Student: What is the target, and where does the binder sit?

Tutor: It is a response regulatory domain-containing protein. The site is a mostly helical surface with adjoining loops, mixing nonpolar and charged side chains.

Student: Here is the target: MTSPSTILVVEDEPLVSMALVDDLETEGFVVIETANAAQAVKILETRSDIRIIITDVDMPGTMDGLMLAAAVADRWPPIRIIVVSGHRSVDITDIPDGSVFYSKPYRSAEIIETMNEMLA

And the starting 70-residue minibinder: SDPRRYAGLSPAERHEAERKDAIEGLGAYQFLKKWTVENPEKSASPEQGKALIAVYDEEIKMLERKLAAM

The two are predicted to dock like this:
């Protein structure tokens, strides 16, 4: 018997979010979905069980995913970070140490493999 | 999952949605700034903590000006 790991997914495009979340839930993860970084901060303020955050850095709005990743690394350091982007190159030096980057389009299986390594 | 943000909204509906988003973002940055100021030893270095505070301050000022103009 294993406790499921809770994953926070931050993605403003509903079709992209739905496909990834479906695959994560099929793998046995508990998934919390948010559409922007400010909502993600509110979730992180109130929960202590988030193990991994997956955030799109190309989110429109008041806080982008790179800023969110930096804030998470600073405030919630045990949380592991996966960064995704479809519109710009992301230099690995621009994301927190130990974070993993994927360019869109990605395969959920690759992200899930990384998540399992992060949780090992 | 959230429906498309702003798509299909009237100008007045879009204005209100943008205002609500700015208020949410402002609150998030204010919370993060307050925490970083109050917990300087938790940042990876004093320099990193100060850099984050500076970024949070700039975003707060931008959002405050945006809200005032709305």

Tutor: All structures and binding effects here are computed, with none tested experimentally. Each step makes replacements in the binder, working from the best design so far.

Student: What does Gly25 to Asp do, in helix 1?

Tutor: Computed binding is essentially unchanged, so glycine stays. It only grazes target Ala38 and Thr62, while aspartate meets target Gly61 and hydrogen bonds to Thr62. The cost of stripping water from the charge may offset those bonds.

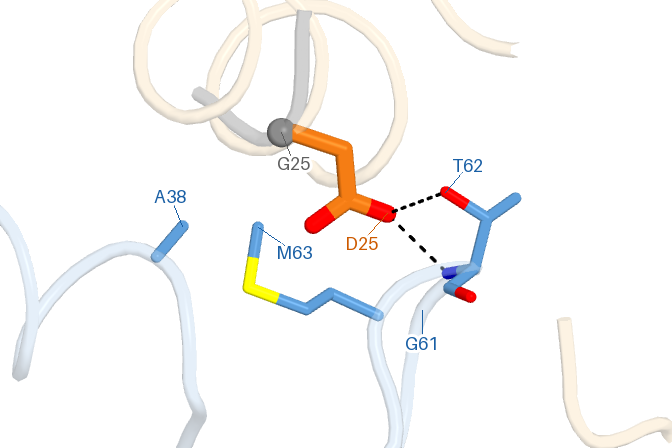
Gly25 to Asp, old in gray and new in orange, with target Ala38, Gly61, Thr62 and Met63 in blue. Dashes in these pictures mark polar contacts in a single prediction; only those that persist from model to model count as bonds in the text.

Student: And Asp21 to Gly, a turn earlier?

Tutor: It scores about level and is not kept. Either residue merely brushes target Thr62, so little contact is at stake.

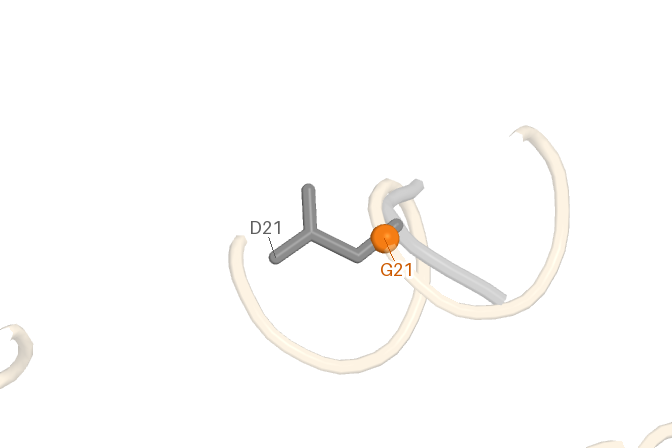
Asp21 to Gly, with no target residue near enough to draw.

Student: What about Asp21 to Leu with Leu32 to Asn, both in helix 1?

Tutor: Computed binding goes down sharply, and the binder cannot be placed reliably. Leu32 normally nestles against target Val41, Ala71 and Trp76. A polar amide in that greasy patch is the likelier cause, though the replacements are not separated.

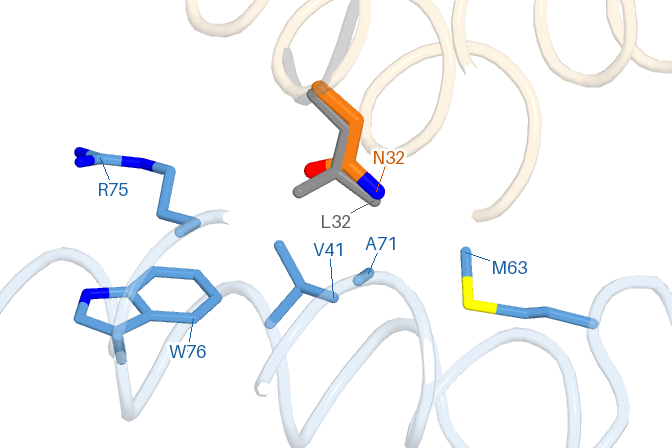
Leu32 to Asn, overlaid on the earlier pose, with target Val41, Ala71 and Trp76.

Student: Ser1 to Ala at the terminus, with Ala28 to Arg in helix 1?

Tutor: The calculation strongly disfavors the pair and finds no dependable pose. Ser1 has no lasting contact, but Ala28 lies against target Ala38 and Val41, where arginine probably lacks room.

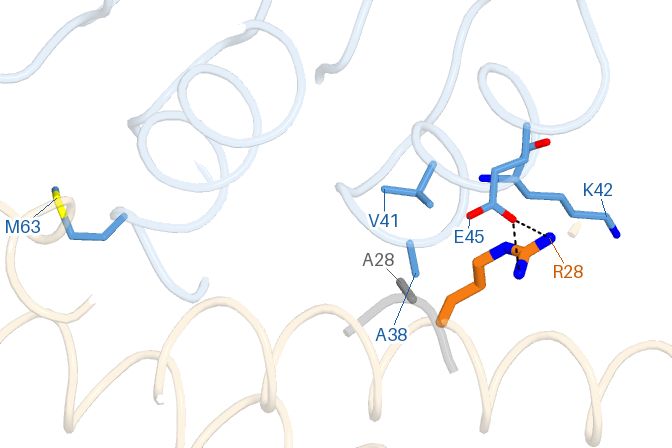
Ala28 to Arg beside target Ala38, Val41, Lys42 and Glu45.

Student: How does Asp21 to Pro fare?

Tutor: It is expected to hurt. Aspartate hardly reaches target Thr62, yet with proline the pose becomes uncertain. Since glycine is tolerated here, proline's distortion of the helix is a better explanation than the lost side chain.

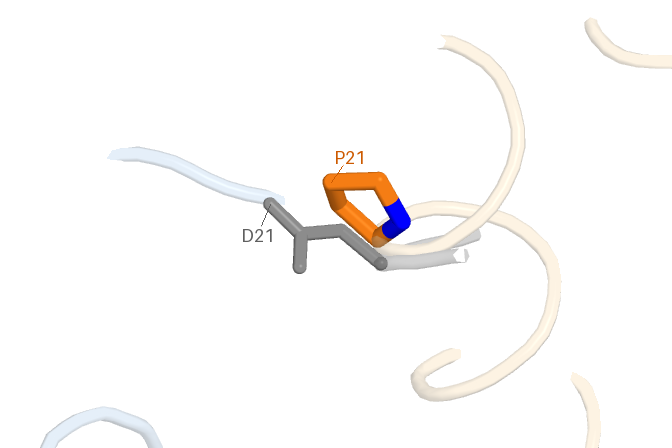
Asp21 to Pro, with no target residue within drawing range.

Student: And Ala28 to Tyr?

Tutor: It scores far below the starting design, with no trustworthy placement. The ring presumably cannot fit where alanine's methyl group meets target Ala38 and Val41.

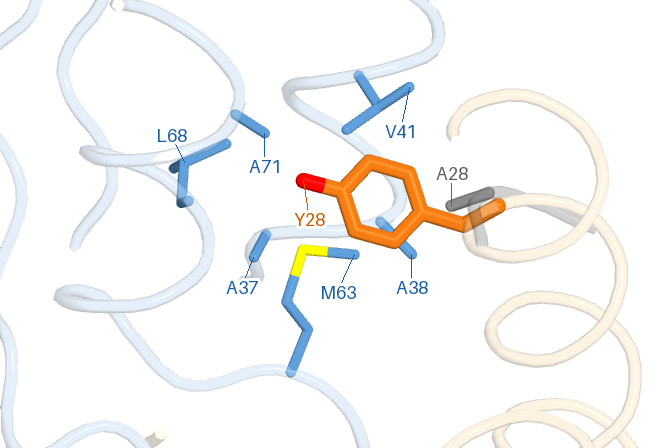
Ala28 to Tyr, overlaid on the earlier pose, with target Ala38, Val41 and Met63.

Student: Pro3 to Arg in the opening loop, with Trp35 to Asp in helix 1?

Tutor: Computed binding goes up, making this the best design so far. Trp35 rests on target Arg75; aspartate keeps that contact and adds a salt bridge. Arg3 just reaches target Leu15, whereas proline has no steady partner. The pose also shifts: binder Tyr29 moves its hydrogen bond from the backbone of target Thr62 to that of Ala38, and binder Gln48 bonds to target Asp74. Neither replacement can be credited alone.

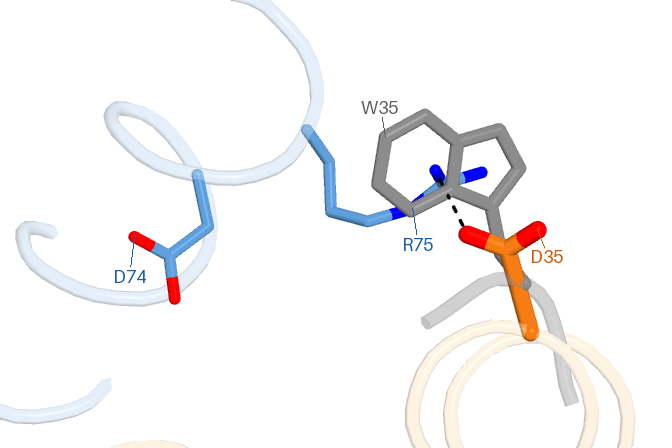
Trp35 to Asp beside target Asp74 and Arg75.

Student: From there, what does Leu32 to Tyr do?

Tutor: It is predicted to destabilize the complex greatly, leaving the pose unresolved. Leucine now fits among target Val41, Arg75 and Trp76, a space that seems unsuited to a longer, rigid ring with a polar tip.

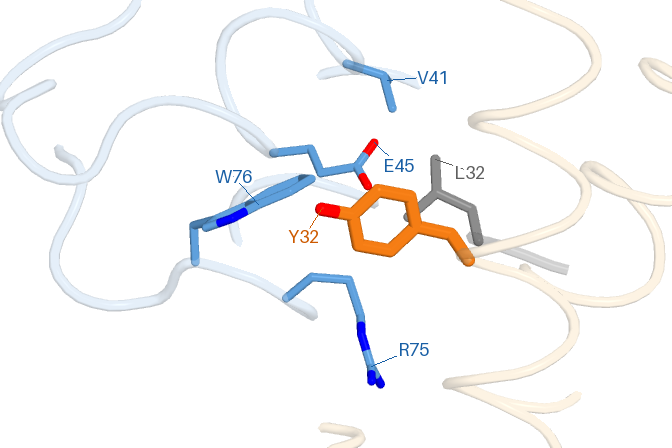
Leu32 to Tyr with target Val41, Arg75 and Trp76.

Student: What about Ala28 to His?

Tutor: Computed binding goes far down, and no reliable pose emerges. Alanine still sits against target Val41, and histidine probably crowds that close approach.

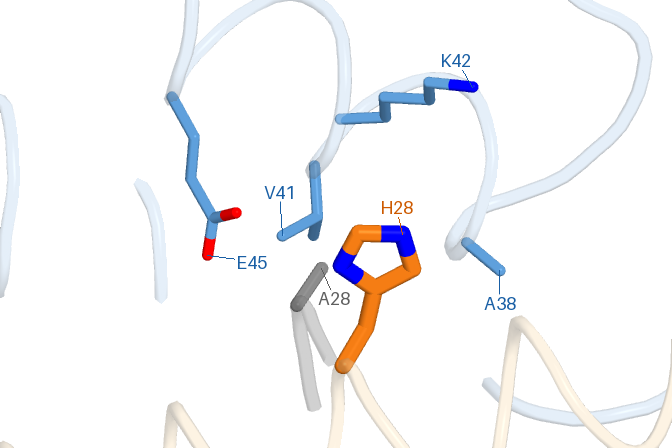
Ala28 to His near target Ala38, Val41, Lys42 and Glu45.

Student: Phe31 to Arg in helix 1, with Ser43 to Ile in the loop between the helices?

Tutor: Together they score far below the best design so far. Phe31 skims target Glu45 and Arg75, while arginine forms a salt bridge with Glu45. Binder position 43 only grazes target Asp74 either way, but Asp74 loses hydrogen bonds from binder Gln48 and the backbone of binder Ala44. Those losses may outweigh the bridge.

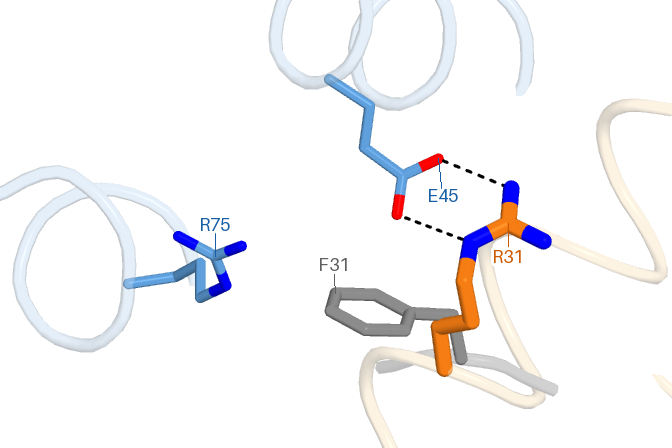
Phe31 to Arg beside target Glu45 and Arg75.

Student: And the binder's Lys42 to His, in that loop?

Tutor: It is strongly disfavored by the calculation. Histidine removes a like-charge approach to target Arg75 and leans on target Asp74. Binder Ser43 gains hydrogen bonds to Asp74, and binder Ser1 meets target Asp12. However, the bonds from binder Ala44 and Gln48 vanish again, suggesting that the particular arrangement around Asp74 matters.

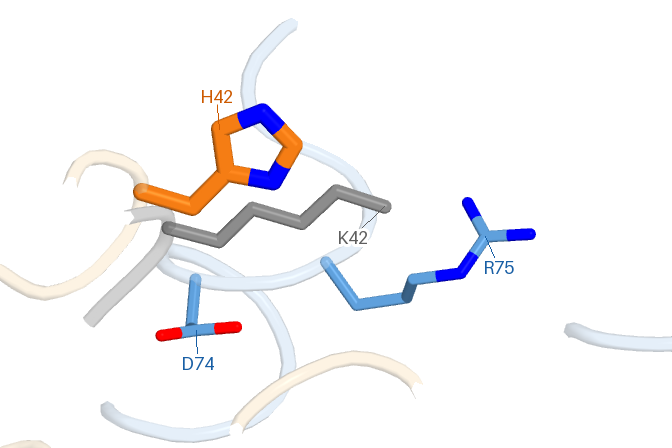
Binder Lys42 to His beside target Asp74 and Arg75.

Student: How about Leu32 to Pro?

Tutor: That is expected to hurt badly, and the placement becomes uncertain. Proline likely both disrupts helix 1 and gives up leucine's packing against target Val41, Arg75 and Trp76.

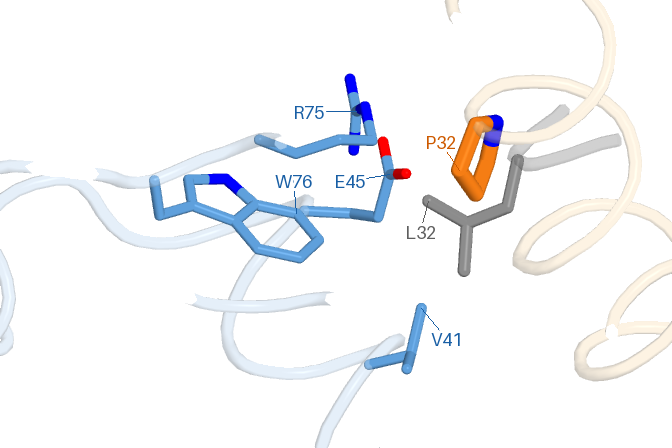
Leu32 to Pro with target Val41, Arg75 and Trp76.

Student: What does Phe31 to Arg do alone?

Tutor: It scores above the best design so far and is carried forward. Phenylalanine's glancing contacts give way to a salt bridge with target Glu45, although binder Ala28 eases off target Val41. This implicates Ser43 to Ile in the earlier pair's decline.

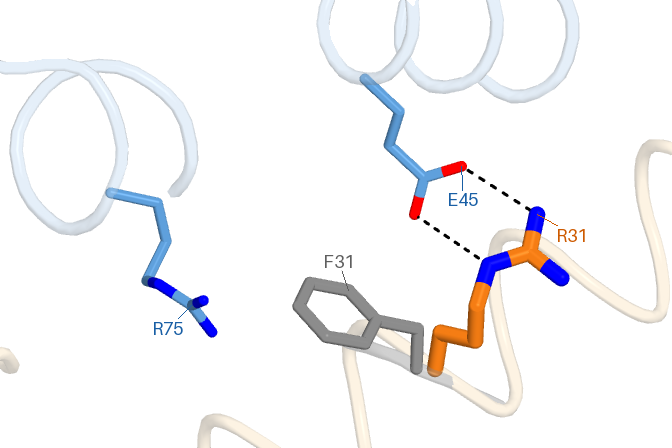
Phe31 to Arg alone, with target Glu45 and Arg75.

Student: Ala28 to Tyr together with Glu59 to Tyr, in helix 2?

Tutor: Computed binding goes down steeply, with no credible pose. Ala28 lies just within reach of target Val41, Lys42 and Glu45, and tyrosine there is already disfavored. Glu59 hydrogen bonds to the target's Thr62 side chain and the backbones of Thr62 and Met63, which tyrosine is unlikely to reproduce. Both replacements may contribute.

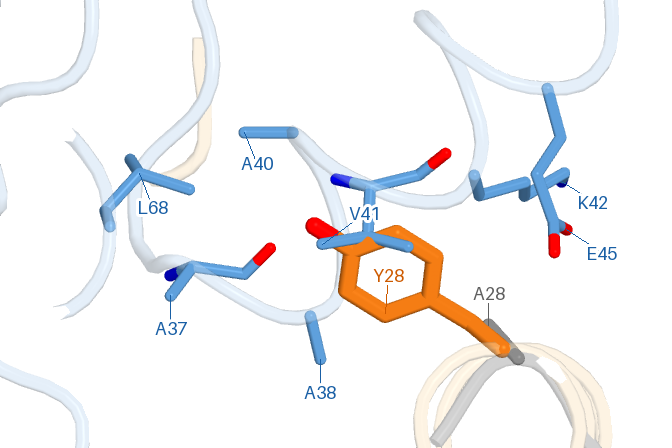
Ala28 to Tyr, overlaid on the earlier pose, with target Val41, Lys42 and Glu45.

Student: And Asp35 back to Trp?

Tutor: The calculation favors it, and it is kept. The salt bridge to target Arg75 goes, as does binder Lys42's contact there, but the broad ring covers both target Asp74 and Arg75. That packing may be worth more than an exposed charge pair. It also hints that Arg3 drives the earlier gain, though position 31 has changed since.

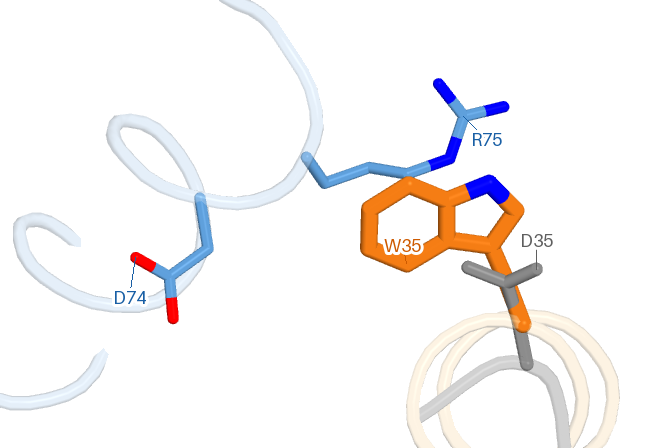
Asp35 to Trp beside target Asp74 and Arg75.

Student: What about Arg4 to Pro, in the opening loop?

Tutor: It scores below the best design so far. Arginine brushes target Pro14 and Met18, while proline settles against Pro14. Binder Ala28 regains target Val41, and binder Gln48 loses target Ala70. These contacts do not clearly explain the drop.

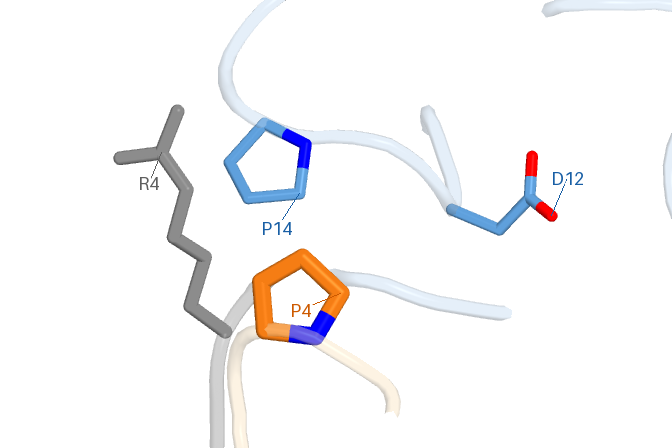
Arg4 to Pro, the old binder overlaid on the new pose, with target Asp12 and Pro14.

Student: Leu32 to Ile, with Ala44 to Leu in the connecting loop?

Tutor: The pair is predicted to destabilize the complex. Isoleucine keeps leucine's target partners, Val41, Arg75 and Trp76. Target Asp74, however, loses its hydrogen bonds from binder positions 44 and 48, and new contacts from binder Ser43 and Leu52 apparently do not compensate. That points toward Leu44 without isolating it.

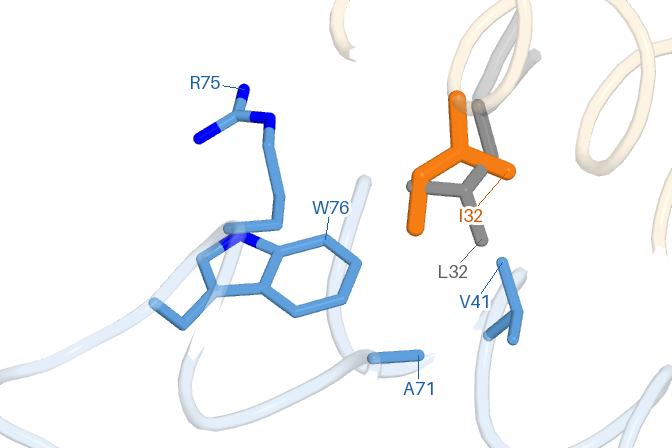
Leu32 to Ile among target Val41, Ala71, Arg75 and Trp76.

Student: Arg4 to Glu, with Tyr29 to Ile in helix 1?

Tutor: Computed binding holds about steady, and neither is kept. In a shifted pose, position 4 trades its faint contacts for one with the like-charged target Glu13. Ile29 retains target Met63 but loses tyrosine's packing and hydrogen bond at target Ala38, while binder Ala28 regains target Val41. That hydrogen bond thus seems dispensable here.

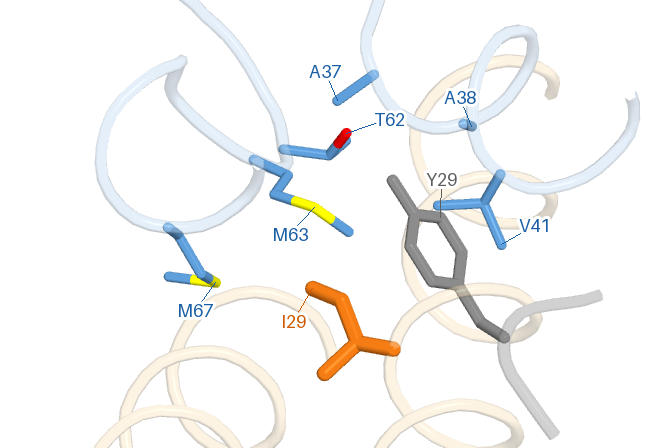
Tyr29 to Ile with target Ala38, Val41 and Met63.

Student: And Glu24 to Gln with Tyr29 to Trp, both in helix 1?

Tutor: They are expected to hurt greatly, and no pose is convincing. Glu24 lies against target Lys42, so glutamine may forfeit a charge attraction. Tryptophan may be too bulky for tyrosine's place by target Ala38 and Met63. Their separate effects are unknown.

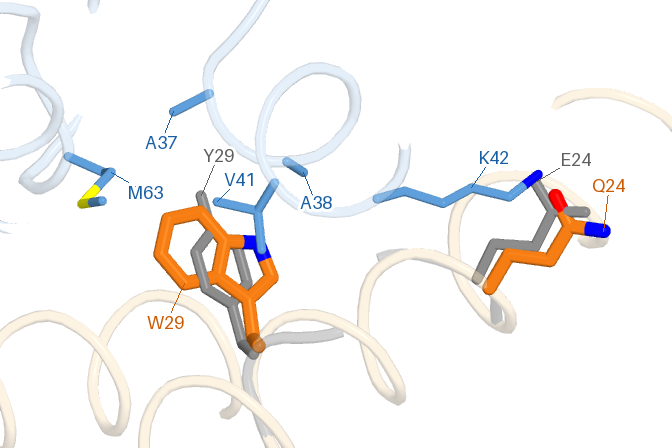
Tyr29 to Trp and Glu24 to Gln, overlaid on the earlier pose, with target Ala38, Lys42 and Met63.

Student: Which design comes out best overall?

Tutor: The one carrying Pro3 to Arg and Phe31 to Arg, with Trp35 restored. It scores far above the start, and its modeled interface is confident: SDRRRYAGLSPAERHEAERKDAIEGLGAYQRLKKWTVENPEKSASPEQGKALIAVYDEEIKMLERKLAAM

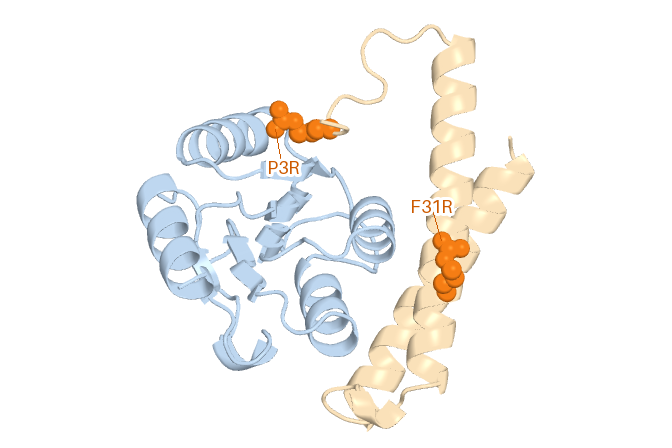
The final complex, with the target pale blue, the binder pale orange and side chains differing from the start as orange spheres.

Student: So what does this target want from a binder?

Tutor: On helix 1, the predictions favor a small residue at 28, leucine at 32 against target Val41, Arg75 and Trp76, arginine at 31 for target Glu45, and tryptophan at 35 over target Asp74 and Arg75. Position 29 seems to need nonpolar contact with target Met63.

The favored design also bonds to target Asp74 through binder Gln48 and the Ala44 backbone. On helix 2, binder Leu52, Val55 and Tyr56 cover the target's patch of Met63, Met67, Ala70 and Ala71, while binder Glu59 hydrogen bonds to the target's Thr62 loop.

The predictions argue against bulk at binder position 28, polar or aromatic residues at 32, proline within helix 1, and loop replacements at 42 to 44 that rearrange the hydrogen bonds to target Asp74.